User: The target is an NADPH-dependent FMN reductase-like domain-containing protein from Saccharopolyspora. How does this 75-residue minibinder sit on it?

Target sequence: MAEFAVLTGHLDRRSRPGAISRTLAAELRDRGAEVTEIAVGALPHSTLMARDHRHPAVLRTQRVLTGVEAAAVVLPRYEPHGSAPLRSWLAMLPAEALRGKSVLPLGLGTVRSQATGLGAQLCSGIALPPVFLYDDWFAPDRDWEPNSRAFALLRQAAAALAASALPESAAA

Starting design: MKEIKKVIKDFLDKAKKLNKKELKKEADKAFNEIIEIAKEALKEKGFSEAEIEDISYALEELLFEFFMLIIQRKK

The predicted pose of the binder on its target:
Amino acid sequence: MAEFAVLTGHLDRRSRPGAISRTLAAELRDRGAEVTEIAVGALPHSTLMARDHRHPAVLRTQRVLTGVEAAAVVLPRYEPHGSAPLRSWLAMLPAEALRGKSVLPLGLGTVRSQATGLGAQLCSGIALPPVFLYDDWFAPDRDWEPNSRAFALLRQAAAALAASALPESAAA
Amino acid sequence: MKEIKKVIKDFLDKAKKLNKKELKKEADKAFNEIIEIAKEALKEKGFSEAEIEDISYALEELLFEFFMLIIQRKK
Repeated sequence: MAEFAVLTGHLDRRSRPGAISRTLAAELRDRGAEVTEIAVGALPHSTLMARDHRHPAVLRTQRVLTGVEAAAVVLPRYEPHGSAPLRSWLAMLPAEALRGKSVLPLGLGTVRSQATGLGAQLCSGIALPPVFLYDDWFAPDRDWEPNSRAFALLRQAAAALAASALPESAAA
Repeated sequence: MKEIKKVIKDFLDKAKKLNKKELKKEADKAFNEIIEIAKEALKEKGFSEAEIEDISYALEELLFEFFMLIIQRKK
């Protein structure tokens, strides 16, 4: 059973990054995967601000990420390098945690170039081609439910992430 | 807005007196309180949910850096 994590840096899970995370996780679970959504912005802010690497919530979430086969990270246009909470959390991550693992950046914004290349600089993983979603593809009155275009791309993103974790390349 | 200024002033006064462990708890309270005040004020002024989300992202980044600088300088 494949294990994945979806990282968001946003403090409010009832947001477009939250909807992206929920939808991607649901699509991966439909493929039989175990998925943990890590809303880093929901961790104690003061713990992240102090970079308290021994705090139980930090250790717990980083153990989850270290144990996954691949991960996704949501990068809205105001946080193209990852939010300050996410950057602080990643700075505490063991350097080898994502080595050799795929990382899928999911951009959110108004022009596609806003997601170019920056997911790979956040961590030591192997950056997959980013998936970009537009701000107006999400319905605020329906808990930011993605429209059909956003859903189709998130379904494709789940397939790509799952494919990146297959042991076939190792077993050949 | 007057409430945000009061929250910041109270926090800075506490930063002069509290140790790092105590100040961390106060920073969590102040951060969350400021964000909620700002979100409600934007809603009252007629900003859309999408606009509130975008503005909140920017505010949260600035506020996180503000509290982080103060906390990291405490013993």

Advisor: It docks through helices 2 and 3. Binder K24 and D28 hydrogen-bond to target S46, while binder F31, F64, F67, M68 and I71 surround target M49. Further along, binder E53 and D54 form salt bridges with target R16. All structures and binding effects here are computed predictions, not laboratory measurements.

User: In the first round, would a variant with K24I, D28E and Y57M outcompete the starting design?

Advisor: No, it is predicted to lose, so the start remains the working design. I24 gives up a backbone hydrogen bond to target S46 and a salt bridge to D52. The longer E28 misses the target's H45 backbone, and M57 trades target P17 for P76. Any of these could contribute.

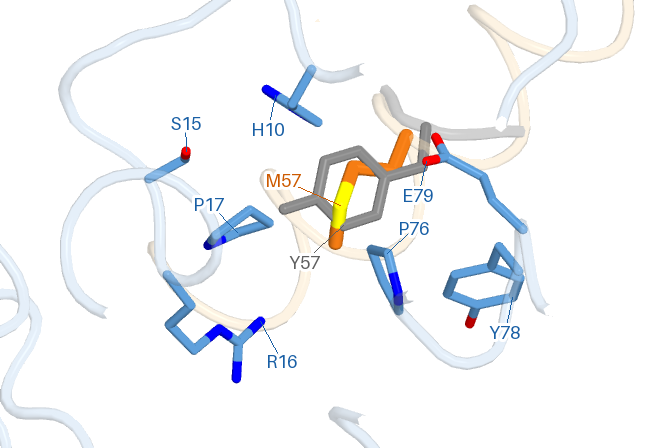
Binder edit Y57M near target H10, P17, P76 and Y78, with the old side chain gray, the new one orange and target residues blue. Only one of the repeated predictions is pictured each time, with dashes for its possible hydrogen bonds; the text goes by what most predictions agree on, which may be fewer bonds.

User: Would K24I alone strengthen the grip?

Advisor: No, the modelled grip weakens, and the edit is dropped. Isoleucine still lies against target S46 and A50, but that apparently cannot repay the lost backbone hydrogen bond and salt bridge.

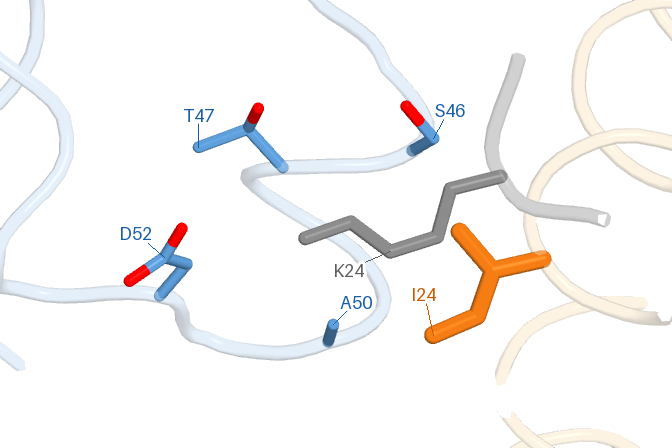
K24I beside target S46, A50 and D52.

User: How does E49M affect recognition of the target?

Advisor: Predicted recognition is essentially the same, so the working design keeps E49. Methionine rests on target P140 and W144 as glutamate does, while binder A50 slips off W144. The charge here seems dispensable.

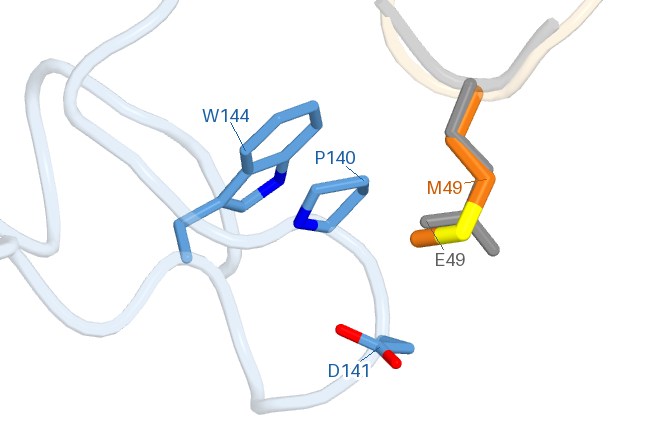
E49M beside target P140 and W144.

User: If D28S and E60D were made, would binding suffer?

Advisor: Yes, it is expected to suffer, and neither is kept. The short S28 loses aspartate's hydrogen bonds to target H45 and S46. E60 only grazes target H10, whereas D60 sits near the like-charged target E79. Both lost bonds and repulsion are plausible causes.

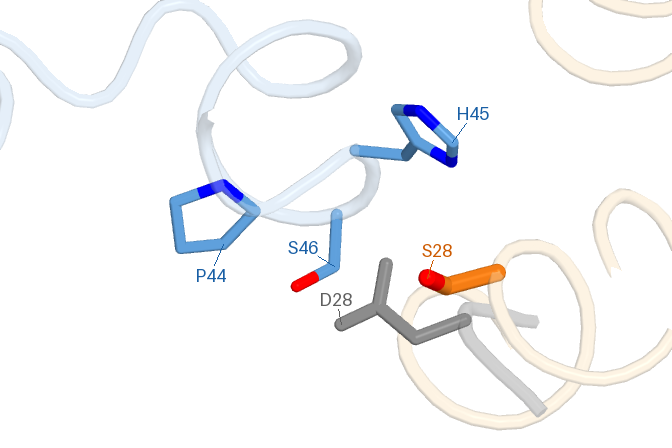
D28S beside target H45 and S46.

User: Does the E53M variant bind more tightly than the working design?

Advisor: No, less tightly in the prediction, so E53 stays. Glutamate pairs with the charge of target R16 and hydrogen-bonds to its backbone and to W144. Methionine keeps only a contact with target S15, suggesting that this spot needs a polar partner.

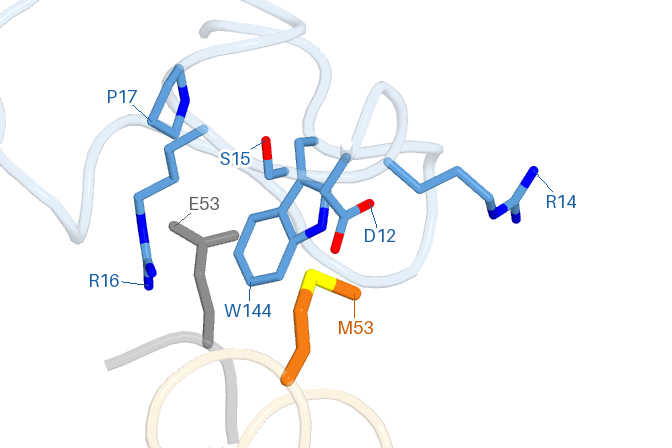
E53M beside target S15, R16 and W144.

User: How do N32D and E49P affect the thermodynamic favourability of binding?

Advisor: It goes up in the model, and both enter the working design. The contacts don't explain why: neither N32 nor D32 touches the target steadily, and P49 meets target P140 and W144 as before. Proline might stiffen this end of helix 3, but neither edit can be credited alone.

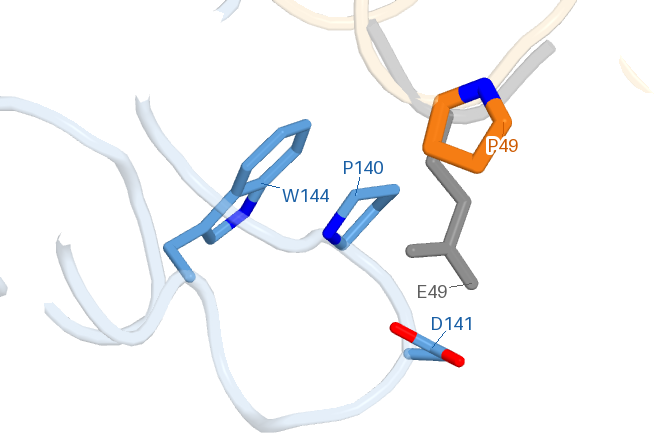
E49P beside target P140 and W144.

User: Would the A27V variant outcompete that working design?

Advisor: Yes, it is predicted to win, and V27 is carried forward. Alanine makes no lasting target contact, whereas valine reaches target M49. Binder I71 also gains contact with target S46. The extra nonpolar bulk probably fills a gap beside the methionine.

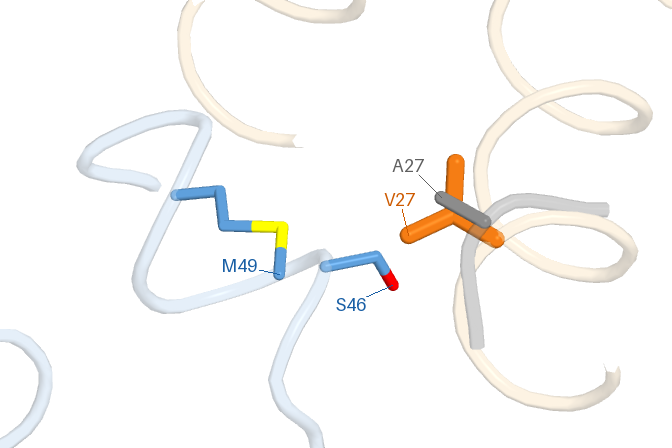
A27V beside target S46 and M49.

User: Would K24F, E36K and M68A strengthen the grip?

Advisor: Yes, the computed grip strengthens, and all three join the working design. F24 gives up the salt bridge to target D52 but adds contact with A50 and, unlike the earlier isoleucine, preserves the backbone hydrogen bond to S46. A68 still touches target M49, and position 36 stays off the interface. Binder D32 now hydrogen-bonds to target H45. The gain belongs to the set.

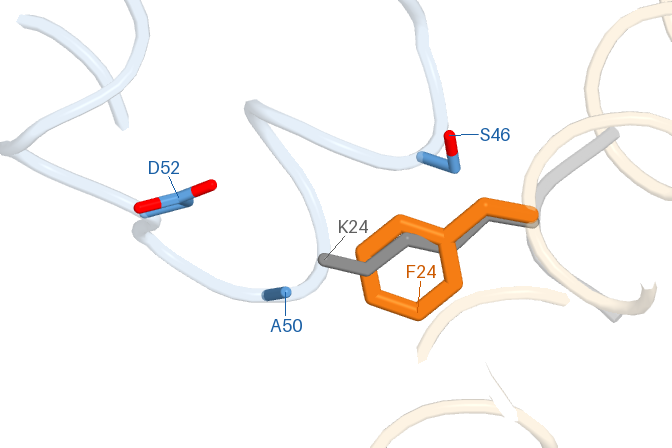
K24F beside target S46, A50 and D52.

User: What do F24W and F31K do to recognition?

Advisor: Predicted recognition suffers badly, so both are discarded. The larger W24 reaches target M49 but loses the backbone hydrogen bond to S46. K31 keeps target H45 and lets go of M49, and binder D32's bond to H45 disappears. A charge is probably a poor substitute for a ring beside that methionine.

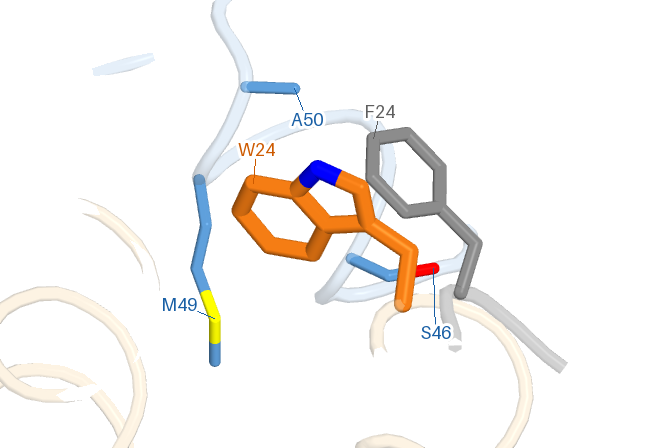
F24W beside target S46, M49 and A50.

User: With F24I, A50D and F64Q, would binding suffer?

Advisor: Yes, severely in the prediction, and the working design stands. No reliable docking emerges, so the new contacts are unknown. Binder F64 normally covers target L48, M49, A84 and P85, a nonpolar patch that glutamine should suit poorly. The other edits disturb positions whose backbones bond to target S46 and R16.

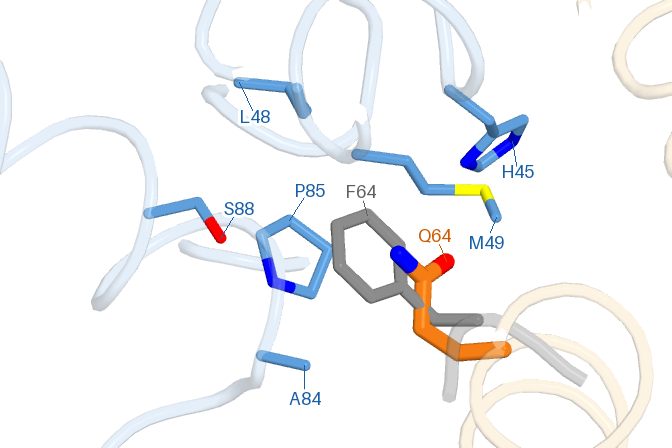
F64Q with target L48, M49, A84 and P85.

User: Does a variant with V27L, D54S and E60L bind more tightly?

Advisor: No, it is modelled as binding far less tightly and is set aside. L27 touches the same target residues as valine. S54 replaces salt bridges to target R16 and R77 with a hydrogen bond to R16. L60 swaps a hydrogen bond to the target's L11 backbone for contact with P85. Lost charge pairing is a likely contributor, though it isn't isolated.

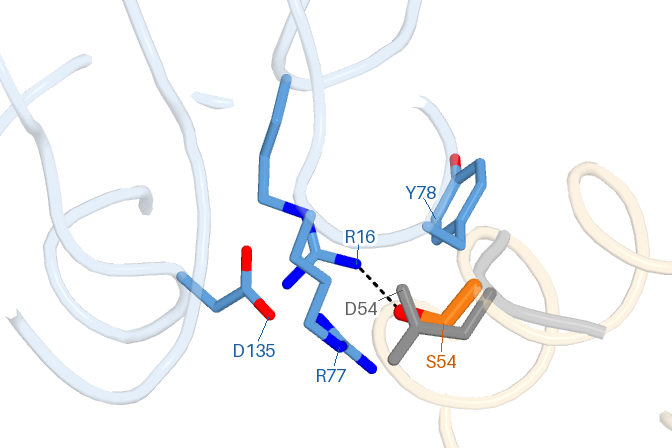
D54S beside target R16, R77, Y78 and D135.

User: How does F31V affect the favourability of binding?

Advisor: The computed favourability falls sharply, so F31 stays. Phenylalanine lies against target H45 and M49, which valine hardly reaches. The hydrogen bonds from binder F24 and D32 vanish too. Being nonpolar is apparently not enough here without the ring's reach.

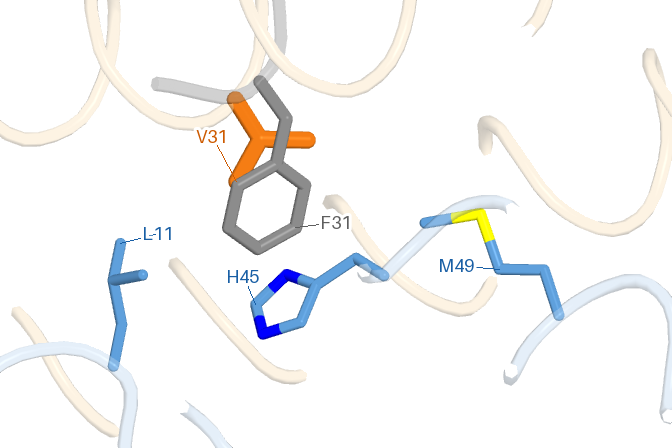
F31V beside target H45 and M49.

User: Would a variant with D28I, D32K and F64E outcompete the working design?

Advisor: No, it is expected to lose by a wide margin and is not adopted. The model cannot place it with confidence, so any explanation comes from the old contacts. The edits remove the aspartates that hydrogen-bond around target H45 and S46, and put a charge where F64 covers nonpolar surface.

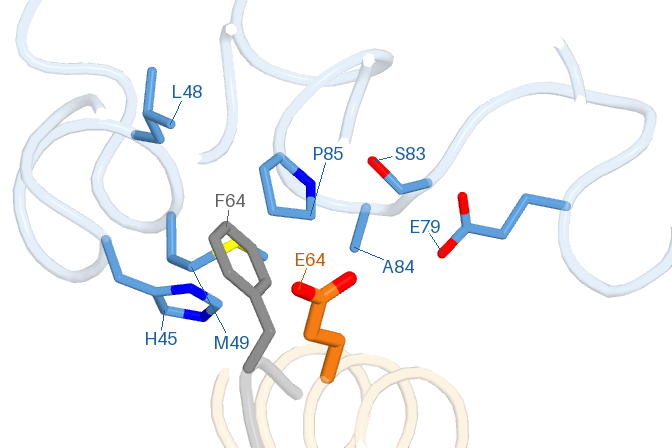
F64E with target L48, M49, A84 and P85.

User: Would I71Y strengthen the grip?

Advisor: No, the predicted grip weakens greatly, and I71 is retained. Isoleucine nestles against target S46, M49 and A50, while tyrosine keeps only A50. Binder F24 also loses contact with that alanine. The long, hydroxyl-tipped ring probably fits poorly and disturbs its neighbours.

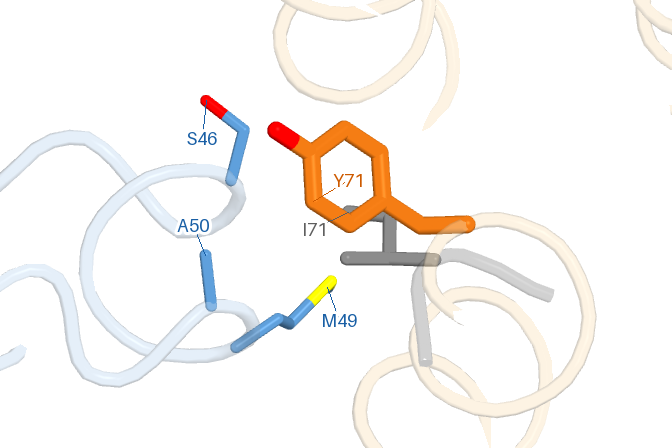
I71Y beside target S46, M49 and A50.

User: What effect do F31A and I71V have on recognition?

Advisor: Modelled recognition suffers heavily, so neither is kept. No trustworthy bound arrangement appears. Both edits shrink side chains that flank target M49, plausibly hollowing out the interface. Given the F31V round, F31A might be enough to explain this, leaving valine at 71 an open question.

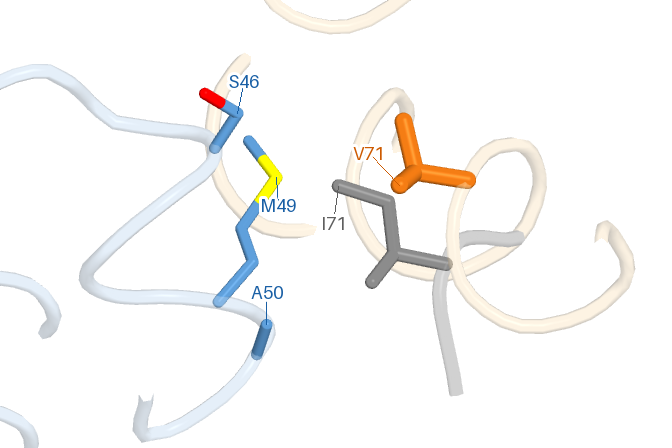
I71V with target S46, M49 and A50.

User: If K16F, F31Y and I71F were made, would binding suffer?

Advisor: Yes, it is predicted to suffer, and the working design is unchanged. Binder position 16 has no steady target contact either way. Y31 still meets target H45 and M49, and F71 still meets S46, M49 and A50. Binder D32 loses its bond to target H45, while binder E61 gains a salt bridge to target R87. These contacts don't clearly explain the decline.

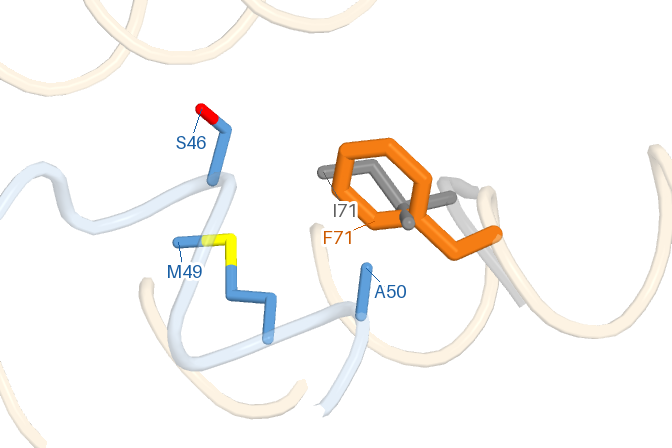
I71F beside target S46, M49 and A50.

User: Which design comes out best overall?

Advisor: The one carrying K24F, A27V, N32D, E36K, E49P and M68A. It has a confidently modelled interface and is predicted to bind far better than the start.

Final design: MKEIKKVIKDFLDKAKKLNKKELFKEVDKAFDEIIKIAKEALKEKGFSPAEIEDISYALEELLFEFFALIIQRKK

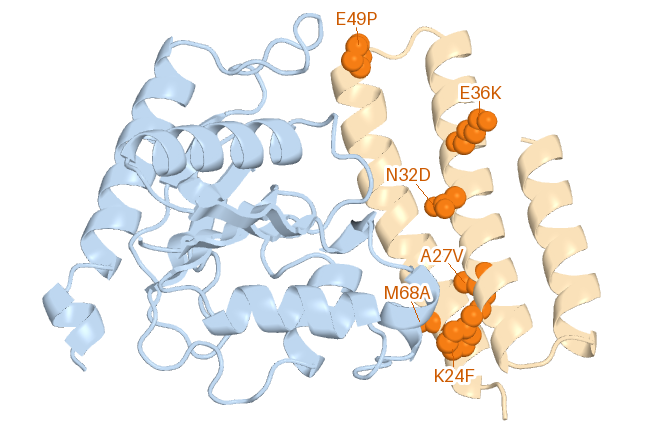
The final complex, with the target pale blue, the binder pale orange and side chains that differ from the start as orange spheres.

User: So what does this target want from a binder?

Advisor: The predictions favor a close nonpolar fit around target M49, made by valine at binder position 27, phenylalanine at 31 and isoleucine at 71. F64 extends that cover across target L48, A84 and P85, though it is only ever edited alongside other positions. Position 68 can be as small as alanine, and position 49 tolerates uncharged side chains.

Around that core, they favor polar anchors: binder D28 and D32 at target H45 and S46, binder E53 at target R16, and probably binder D54 between target R16 and R77. At binder position 24, phenylalanine features in the best design, perhaps because it adds nonpolar contact while preserving the backbone bond to target S46.

They argue against shrinking F31, putting tyrosine at 71, using isoleucine at 24 or making 53 nonpolar. With less certainty, they also disfavor removing the acids at 28 and 54, or placing polar or charged side chains at 31 and 64.